# Changing a minibinder against a Methanospirillum PilT protein-like protein

The target is a PilT protein-like protein from Methanospirillum.

Target sequence: MNIFIDSNILIFANLGDSPEYPIVRSIIHDYVENDARFIINSIIVSEVHYKLRKFLGSEESEKRMIKILNSSHITYLPIDNSTILRAIGLSNRQNVMTNDAIIGQHALDVESDGILTDNYRDFKKIPELHVIGIC

Starting binder sequence: NLREVLNISIDIDLKDLIRYIKRLARKMTSDNADEVVAILEELAESGDHTAHLKLTPYDDEDGDSRLVTLIITVTDKDGKKRVFTIEFVQ

Here is the predicted structure of the unmutated complex.
């Protein structure tokens, strides 16, 4: 199974004081135990780093990002121009925020198994996308 | 199977669980979340309790709505259990 992991899931998994921390860690653990692979892209990396830098500071956030990018259960995929062009169209047609449209379109274009998110409502607006929502 | 893996069942700190329920209540609608939160807050103040959360999201076939069910078991230091259910609709 190859599934996109939304930014908020990774953010909460790195913020031990958040109430979501034990919940998202349990979910990630269960996926890893079932040999799932998580897909991330530049949008997800950017959003995760922005939040972790804000809450943990520059040094700790960089350490966490290196750990994420080097994880054996995480695959980084680059976004190509055709995905961006389709995502802009998707964003306009479905009234989906730009970053969510890029992530969702990328998940479709690479024929992933879908997206794991805590934002079911937002990603469900994207036709054909399999959305695995916590809430 | 992805859906089977999404059945969340964890031990969780009672105060963290209360904060999580309050965050869900900002995103989703529930008839009884406030009542259950008030009881859980009283339990958290009265002594040491352990909490277990079973969280199960359900999707409508049409994808127009979502139900999230929380089953909460609170255990006191004597091993006495109380069970609460909260249903959130989005």
């Amino acid at each position: 199974m190859n599934i996109f992991i939304d930014s908020n899931i990774l953010i909460f998994a790195n913020l031990g004081d958040s109430p979501e921390y034990p919940i998202v860690r349990s979910i990630i653990h269960d996926y890893v135990e079932n040999d799932a692979r998580f897909i991330i892209n530049s949008i997800i990396v950017s959003e995760v780093h922005y939040k972790l830098r804000k809450f943990l500071g520059s040094e700790e956030s960089e350490k966490r990002m290196i750990k994420i990018l080097n994880s054996s259960h995480i695959t980084y995929l680059p976004i190509d121009n055709s995905t961006i062009l389709r995502a802009i169209g998707l964003s306009n047609r479905q009234n989906v925020m730009t970053n969510d449209a890029i992530i969702g379109q990328h998940a479709l274009d690479v024929e992933s198994d879908g997206i794991l998110t805590d934002n079911y409502r937002d990603f469900k607006k994207i036709p054909e996308l399999h959305v695995i929502g916590i809430c | 199977n992805l859906r089977e893996v999404l059945n969340i069942s964890i031990d969780i700190d009672l105060k963290d669980l209360i904060r999580y329920i309050k965050r869900l209540a900002r995103k989703m609608t529930s008839d009884n979340a406030d009542e259950v939160v008030a009881i859980l807050e009283e339990l958290a103040e009265s002594g040491d309790h352990t909490a277990h959360l079973k969280l199960t999201p359900y999707d409508d076939e049409d994808g127009d709505s979502r139900l999230v069910t929380l089953i909460i078991t609170v255990t006191d230091k004597d091993g006495k259990k109380r069970v609460f259910t909260i249903e959130f609709v989005q």

All structures and binding outcomes here are computed predictions, with no laboratory measurement behind them.

## Step 1: L6Y and R23Y

With L6Y and R23Y, the binder is predicted to bind worse than the starting design, so both are dropped. Position 6, on the first strand, leaves target Ile132 for Tyr120, Gly133 and Cys135. On the first helix, Arg23's salt bridge to target Glu20 becomes a hydrogen bond from an uncharged tyrosine. The binder also repositions, losing contact with target Pro22.

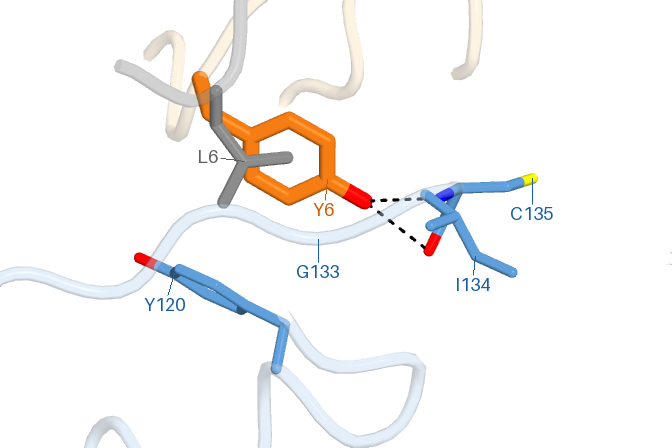
L6Y near target Tyr120, Gly133, Ile134 and Cys135, with the old binder overlaid on the new pose (old side chain gray, new orange, target blue). Here and below, any dashes link polar atoms that lie close in one sampled model; some don't hold up in repeat predictions, and the text doesn't count them.

## Step 2: R23N, L55F and R66L

Together, R23N, L55F and R66L are predicted to be strongly deleterious. Second-strand Phe55 gains contact with target Ile23 and Cys135. However, Asn23 keeps only a hydrogen bond to target Glu20, and third-strand Leu66 cannot make arginine's hydrogen bond to the target's Gly133 backbone. Losing the salt bridge may contribute, but the three effects cannot be separated.

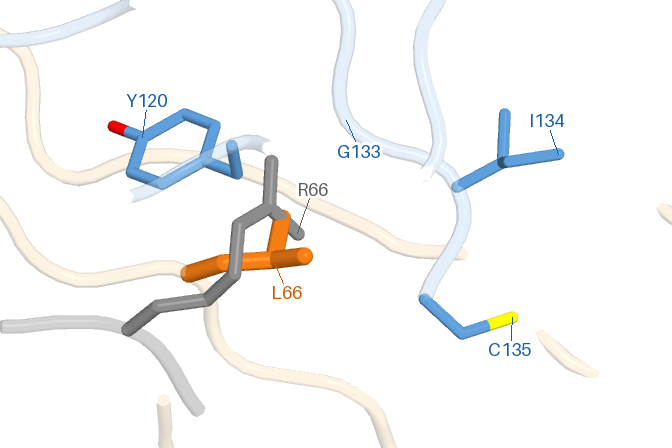
R66L beside target Tyr120, Gly133, Ile134 and Cys135.

## Step 3: A25G

A25G is predicted to bind far worse, and the complex can no longer be modelled reliably. Binder Ala25 has no consistent contact with the target, so the cause is probably indirect: glycine's flexibility tends to destabilize helices, and this helix carries several interface residues.

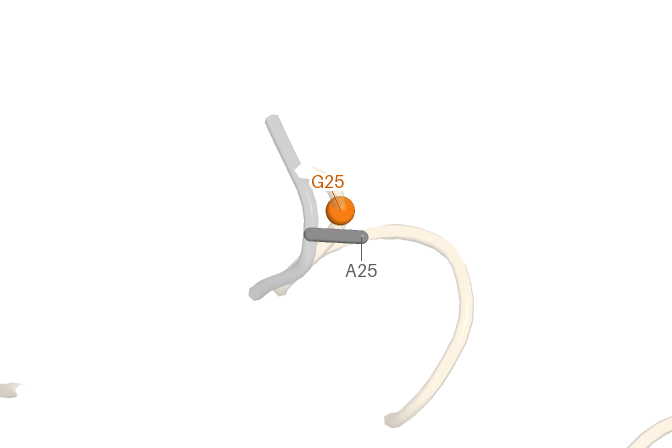
A25G, with no target residue close enough to show.

## Step 4: D59E

D59E is predicted to be deleterious. Asp59, on the binder's second strand, rests against target Tyr120, whereas glutamate finds no lasting partner. The charge is unchanged, which suggests that the extra methylene spoils the fit.

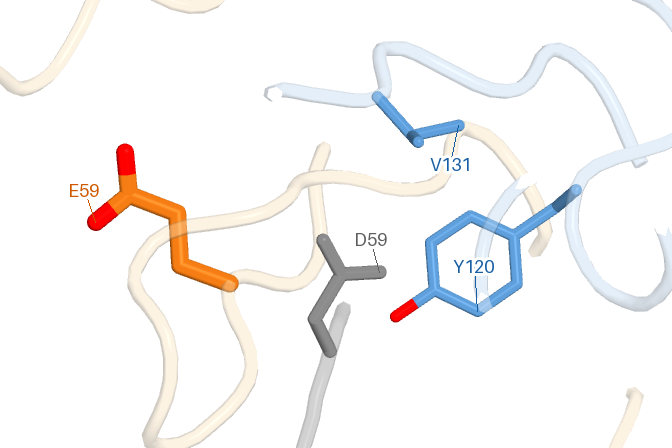
D59E near target Tyr120 and Val131.

## Step 5: R19H and L55M

The pair R19H and L55M is predicted to bind much worse. On the binder's first helix, His19 still meets target Pro19 but lacks arginine's hydrogen bond to the Asp17 backbone, perhaps because it is shorter. Met55 gives up leucine's marginal contact with target Ile134. The starting design still stands.

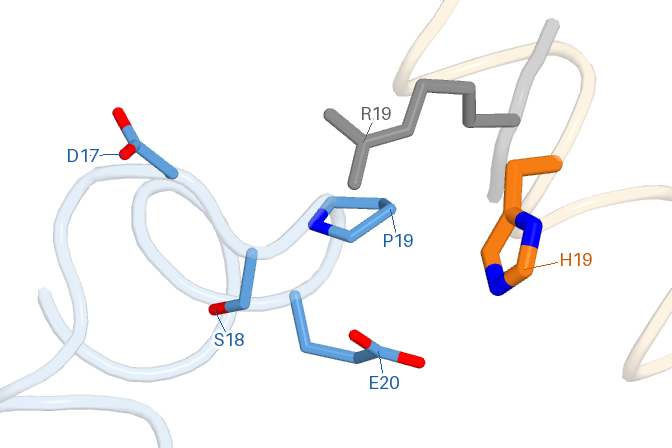
R19H beside target Asp17, Ser18, Pro19 and Glu20.

## Step 6: I8V

I8V is predicted to be beneficial and gives the best design so far. On the first strand, valine keeps isoleucine's contact with target Ile27 and adds Ile23. Both side chains are β-branched and suit a strand, but the smaller one may settle more easily against this hydrophobic face of the target's helix.

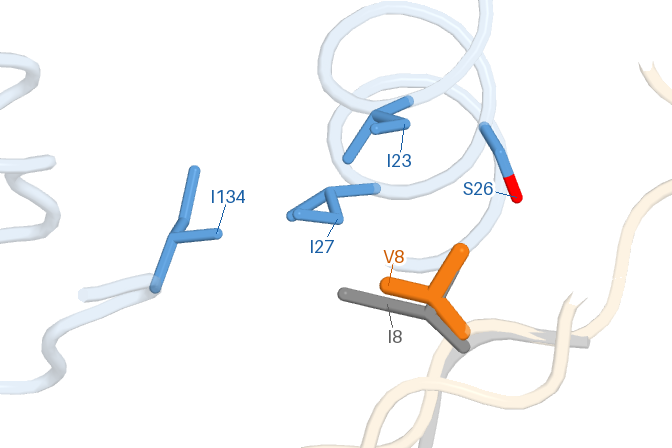
I8V facing target Ile23, Ser26, Ile27 and Ile134.

## Step 7: L55H

Added to that design, L55H is predicted to be strongly deleterious and is set aside. Where leucine only grazes target Ile134, histidine hydrogen-bonds to its backbone, while binder Val8 loses target Ile23. Here the new bond may not repay the cost of placing a polar ring among hydrophobic groups.

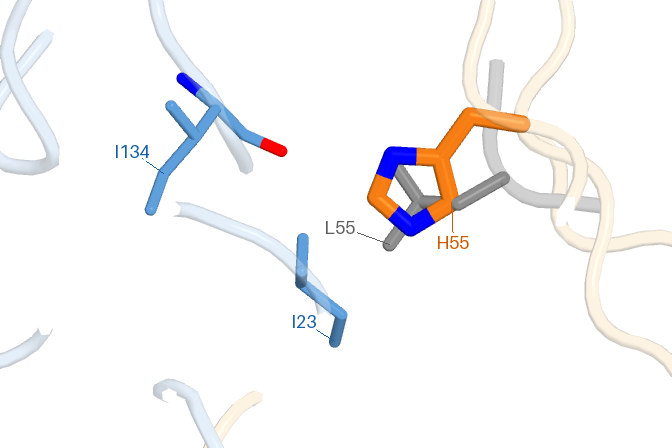
L55H near target Ile23 and Ile134.

## Step 8: L55H, P57V and R66L

Combined, L55H, P57V and R66L are predicted to bind better than the best design so far, and all three are carried forward. His55 again bonds to the target's Ile134 backbone, and second-strand Val57 sits against Ile134, which proline only brushed. Leu66 keeps target Tyr120 and exchanges Gly133, hydrogen bond included, for Cys135. Binder Lys27 also reaches Cys135.

Since L55H alone is predicted to hurt, the recovery depends on P57V, R66L or both. They plausibly improve the nonpolar fit around the target's C-terminus, and valine also restores a backbone NH that proline lacks.

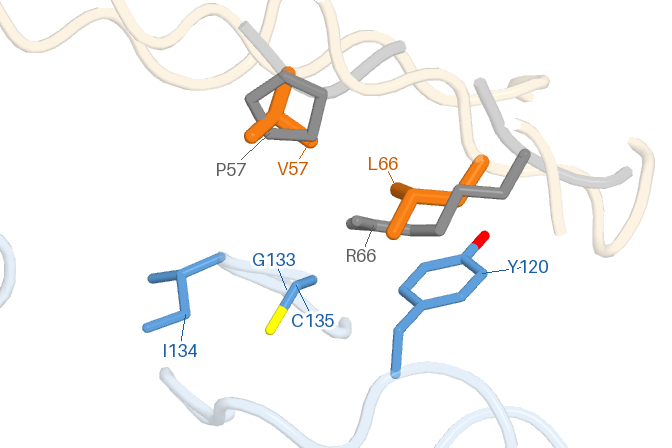
R66L and P57V beside target Tyr120, Gly133, Ile134 and Cys135.

## Step 9: G63L and V68L

G63L with V68L is predicted to be deleterious, so neither stays. Loop residue Gly63 lightly touches target Tyr120 and Lys124, and third-strand Val68 does the same with Ile134 and Cys135. Neither leucine holds a contact despite its size. The loop may need glycine's flexibility, or the strand may prefer valine.

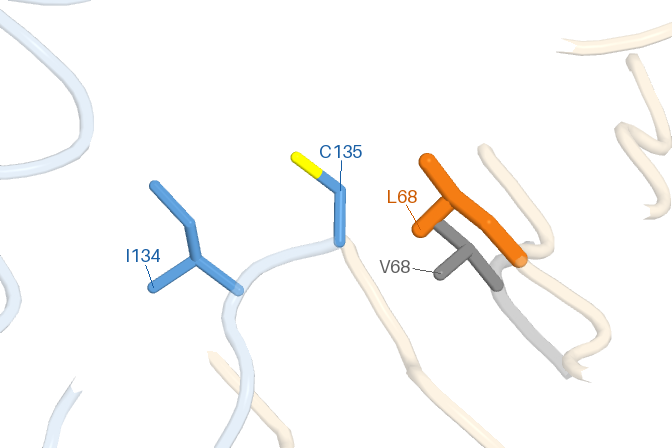
V68L near target Ile134 and Cys135.

## Step 10: K27Y and L66K

Predicted binding is far worse with K27Y and L66K. On the binder's first helix, Tyr27 loses lysine's hydrogen bond to the target's Asp118 backbone and its contact with Cys135. Lys66 keeps leucine's partners and adds a hydrogen bond to the Cys135 backbone, but binder Val57 parts from target Ile134. The losses seem to outweigh the new bond.

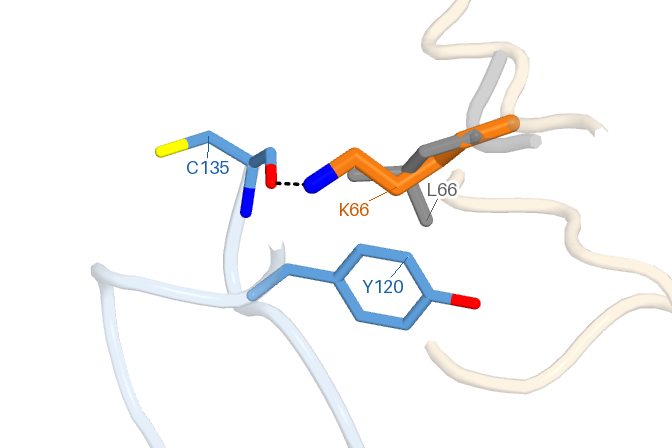
L66K beside target Tyr120 and Cys135.

## Step 11: V5F and R19Y

V5F plus R19Y is predicted to be strongly deleterious. First-strand Phe5, like valine, only skims the target. Tyr19 stays against target Pro19 but loses the hydrogen bond to the Asp17 backbone. That loss echoes step 5 and suggests arginine matters here, although neither step isolates it.

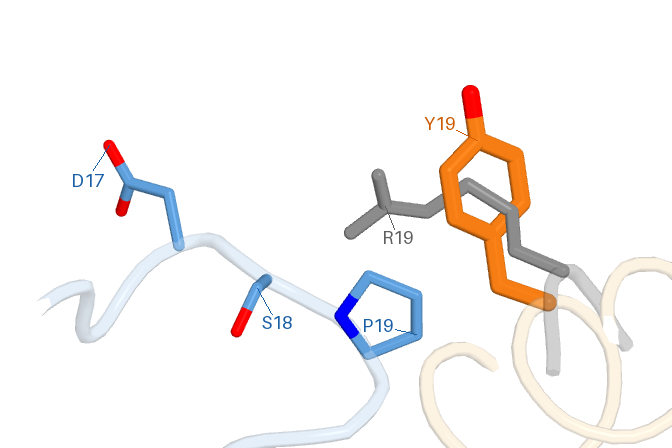
R19Y beside target Asp17, Ser18 and Pro19.

## Step 12: K77E

K77E is predicted to be neutral and is not kept. Neither side chain in this binder loop engages the target, which probably explains why reversing the charge is tolerated. A salt bridge appears between binder Lys27 and target Asp118, without apparent benefit.

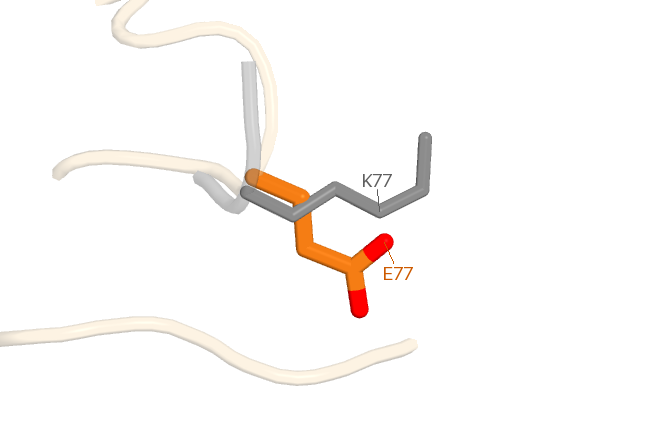
K77E, with no target residue near enough to draw.

## Step 13: L66F

L66F is also predicted to be neutral, so leucine remains. Phenylalanine retains target Tyr120 and Cys135 and adds Gly133. The site appears to accommodate a larger hydrophobic group without rewarding it.

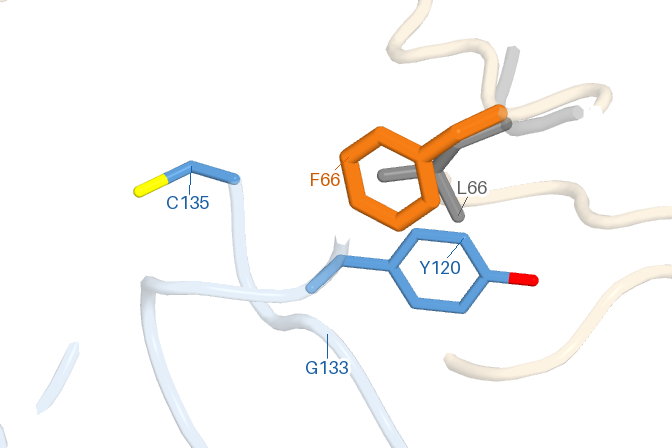
L66F beside target Tyr120, Gly133 and Cys135.

## Step 14: V8K and I10T

A binder carrying V8K and I10T is predicted to bind far worse. It docks differently: Lys8 abandons target Ile27 and only just reaches Asp17, while Thr10 loses isoleucine's hold on target Pro22 and Ile23. Making the first strand more polar probably removes its match to the hydrophobic helix face.

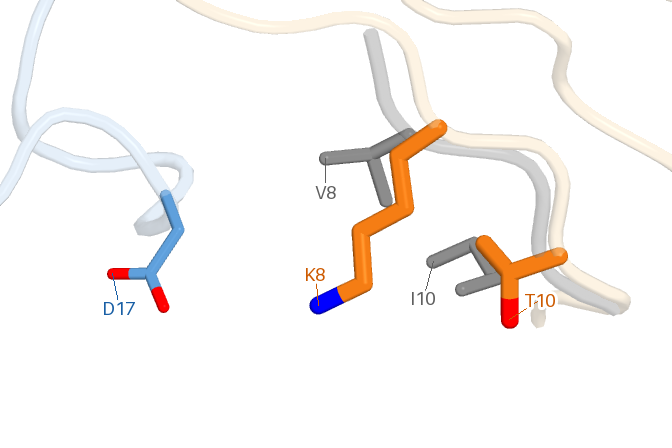
V8K and I10T with target Asp17, the old binder overlaid on the new pose.

## Step 15: I10K and H55M

I10K and H55M are predicted to be strongly deleterious together. Lys10 keeps target Pro22 but trades Ile23 for Ser26, and Met55 forfeits the hydrogen bond to the target's Ile134 backbone. Binder Leu53 and Val57 also lose target Ile23 and Ile134, respectively, suggesting a wider loosening of the hydrophobic patch.

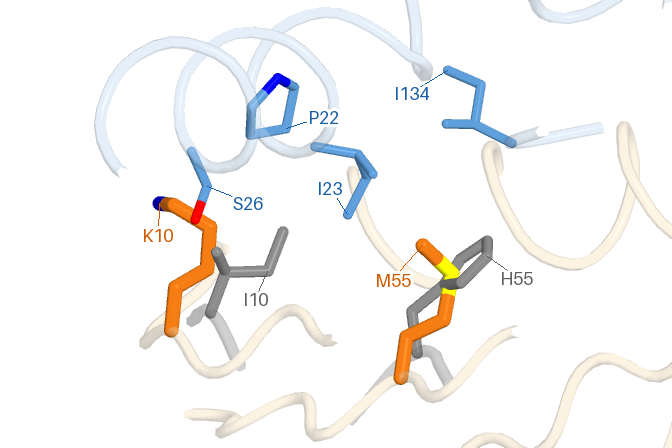
I10K and H55M near target Pro22, Ile23, Ser26 and Ile134.

## Step 16: L6I and I10V

With L6I and I10V, the binder is predicted to bind better, and both are kept. Leu6 by now touches target Ile27, and isoleucine extends that contact to Ile132 and Ile134. Val10 preserves target Pro22 and Ile23. Binder Val5 and Val8 gain target Ile132 and Ser26, respectively, while His55 swaps its hydrogen bond for contact with target Ile23. The strand seems to fit more closely, though neither change can be credited alone.

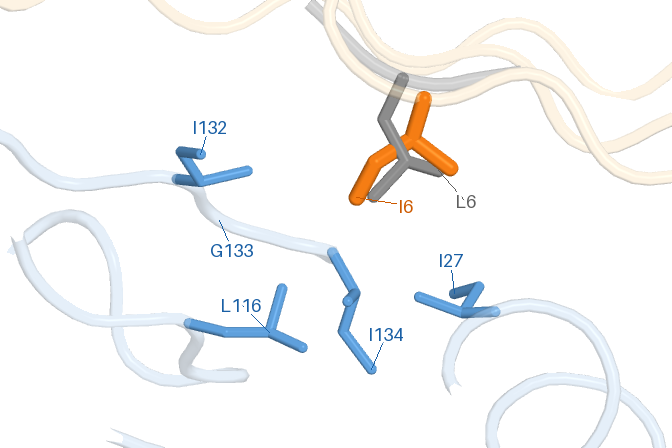
L6I among target Ile27, Leu116, Ile132, Gly133 and Ile134.

## The resulting design

The best design overall carries L6I, I8V, I10V, L55H, P57V and R66L. It is predicted to bind far better than the starting design, and its interface is modelled with confidence.

Final binder sequence: NLREVINVSVDIDLKDLIRYIKRLARKMTSDNADEVVAILEELAESGDHTAHLKHTVYDDEDGDSLLVTLIITVTDKDGKKRVFTIEFVQ

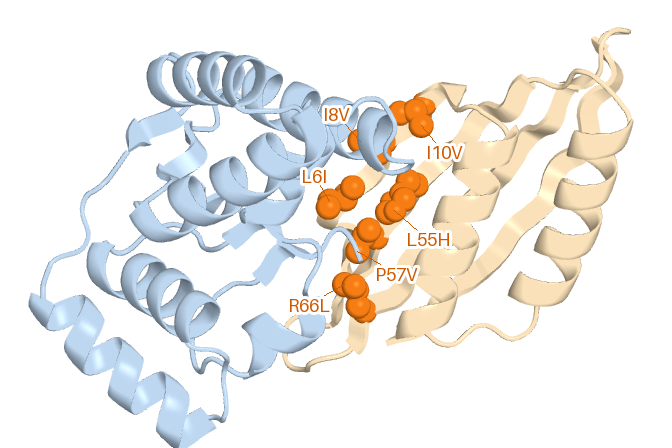
The whole final complex, with the target pale blue, the binder pale orange and the changed side chains as orange spheres.

## What this target wants from a binder

The predictions favor compact hydrophobic side chains along the binder's sheet. Positions 6, 8 and 10 do well with isoleucine or valine, covering target Pro22, Ile23, Ile27, Ile132 and Ile134. Val57 meets target Ile134, and leucine or phenylalanine at 66 covers Tyr120 and Cys135. Leu53 and His55 lie against target Ile23, though histidine is favored only in the company of Val57 and Leu66.

On the binder's first helix, the favored designs keep long, positively charged side chains: Arg19 for the target's Asp17 backbone, Arg23 for Glu20 and Lys27 for the Asp118 backbone. Every replacement fares worse, but each comes with another change, so their individual importance is inferred.

The predictions argue against glycine at binder position 25 and lengthening Asp59. With less certainty, they also disfavor polar residues at 8 and 10, and leucines at 63 and 68. An extra hydrogen bond or a bigger side chain is no guarantee of better predicted binding; a close fit to the target's hydrophobic surface appears to matter more.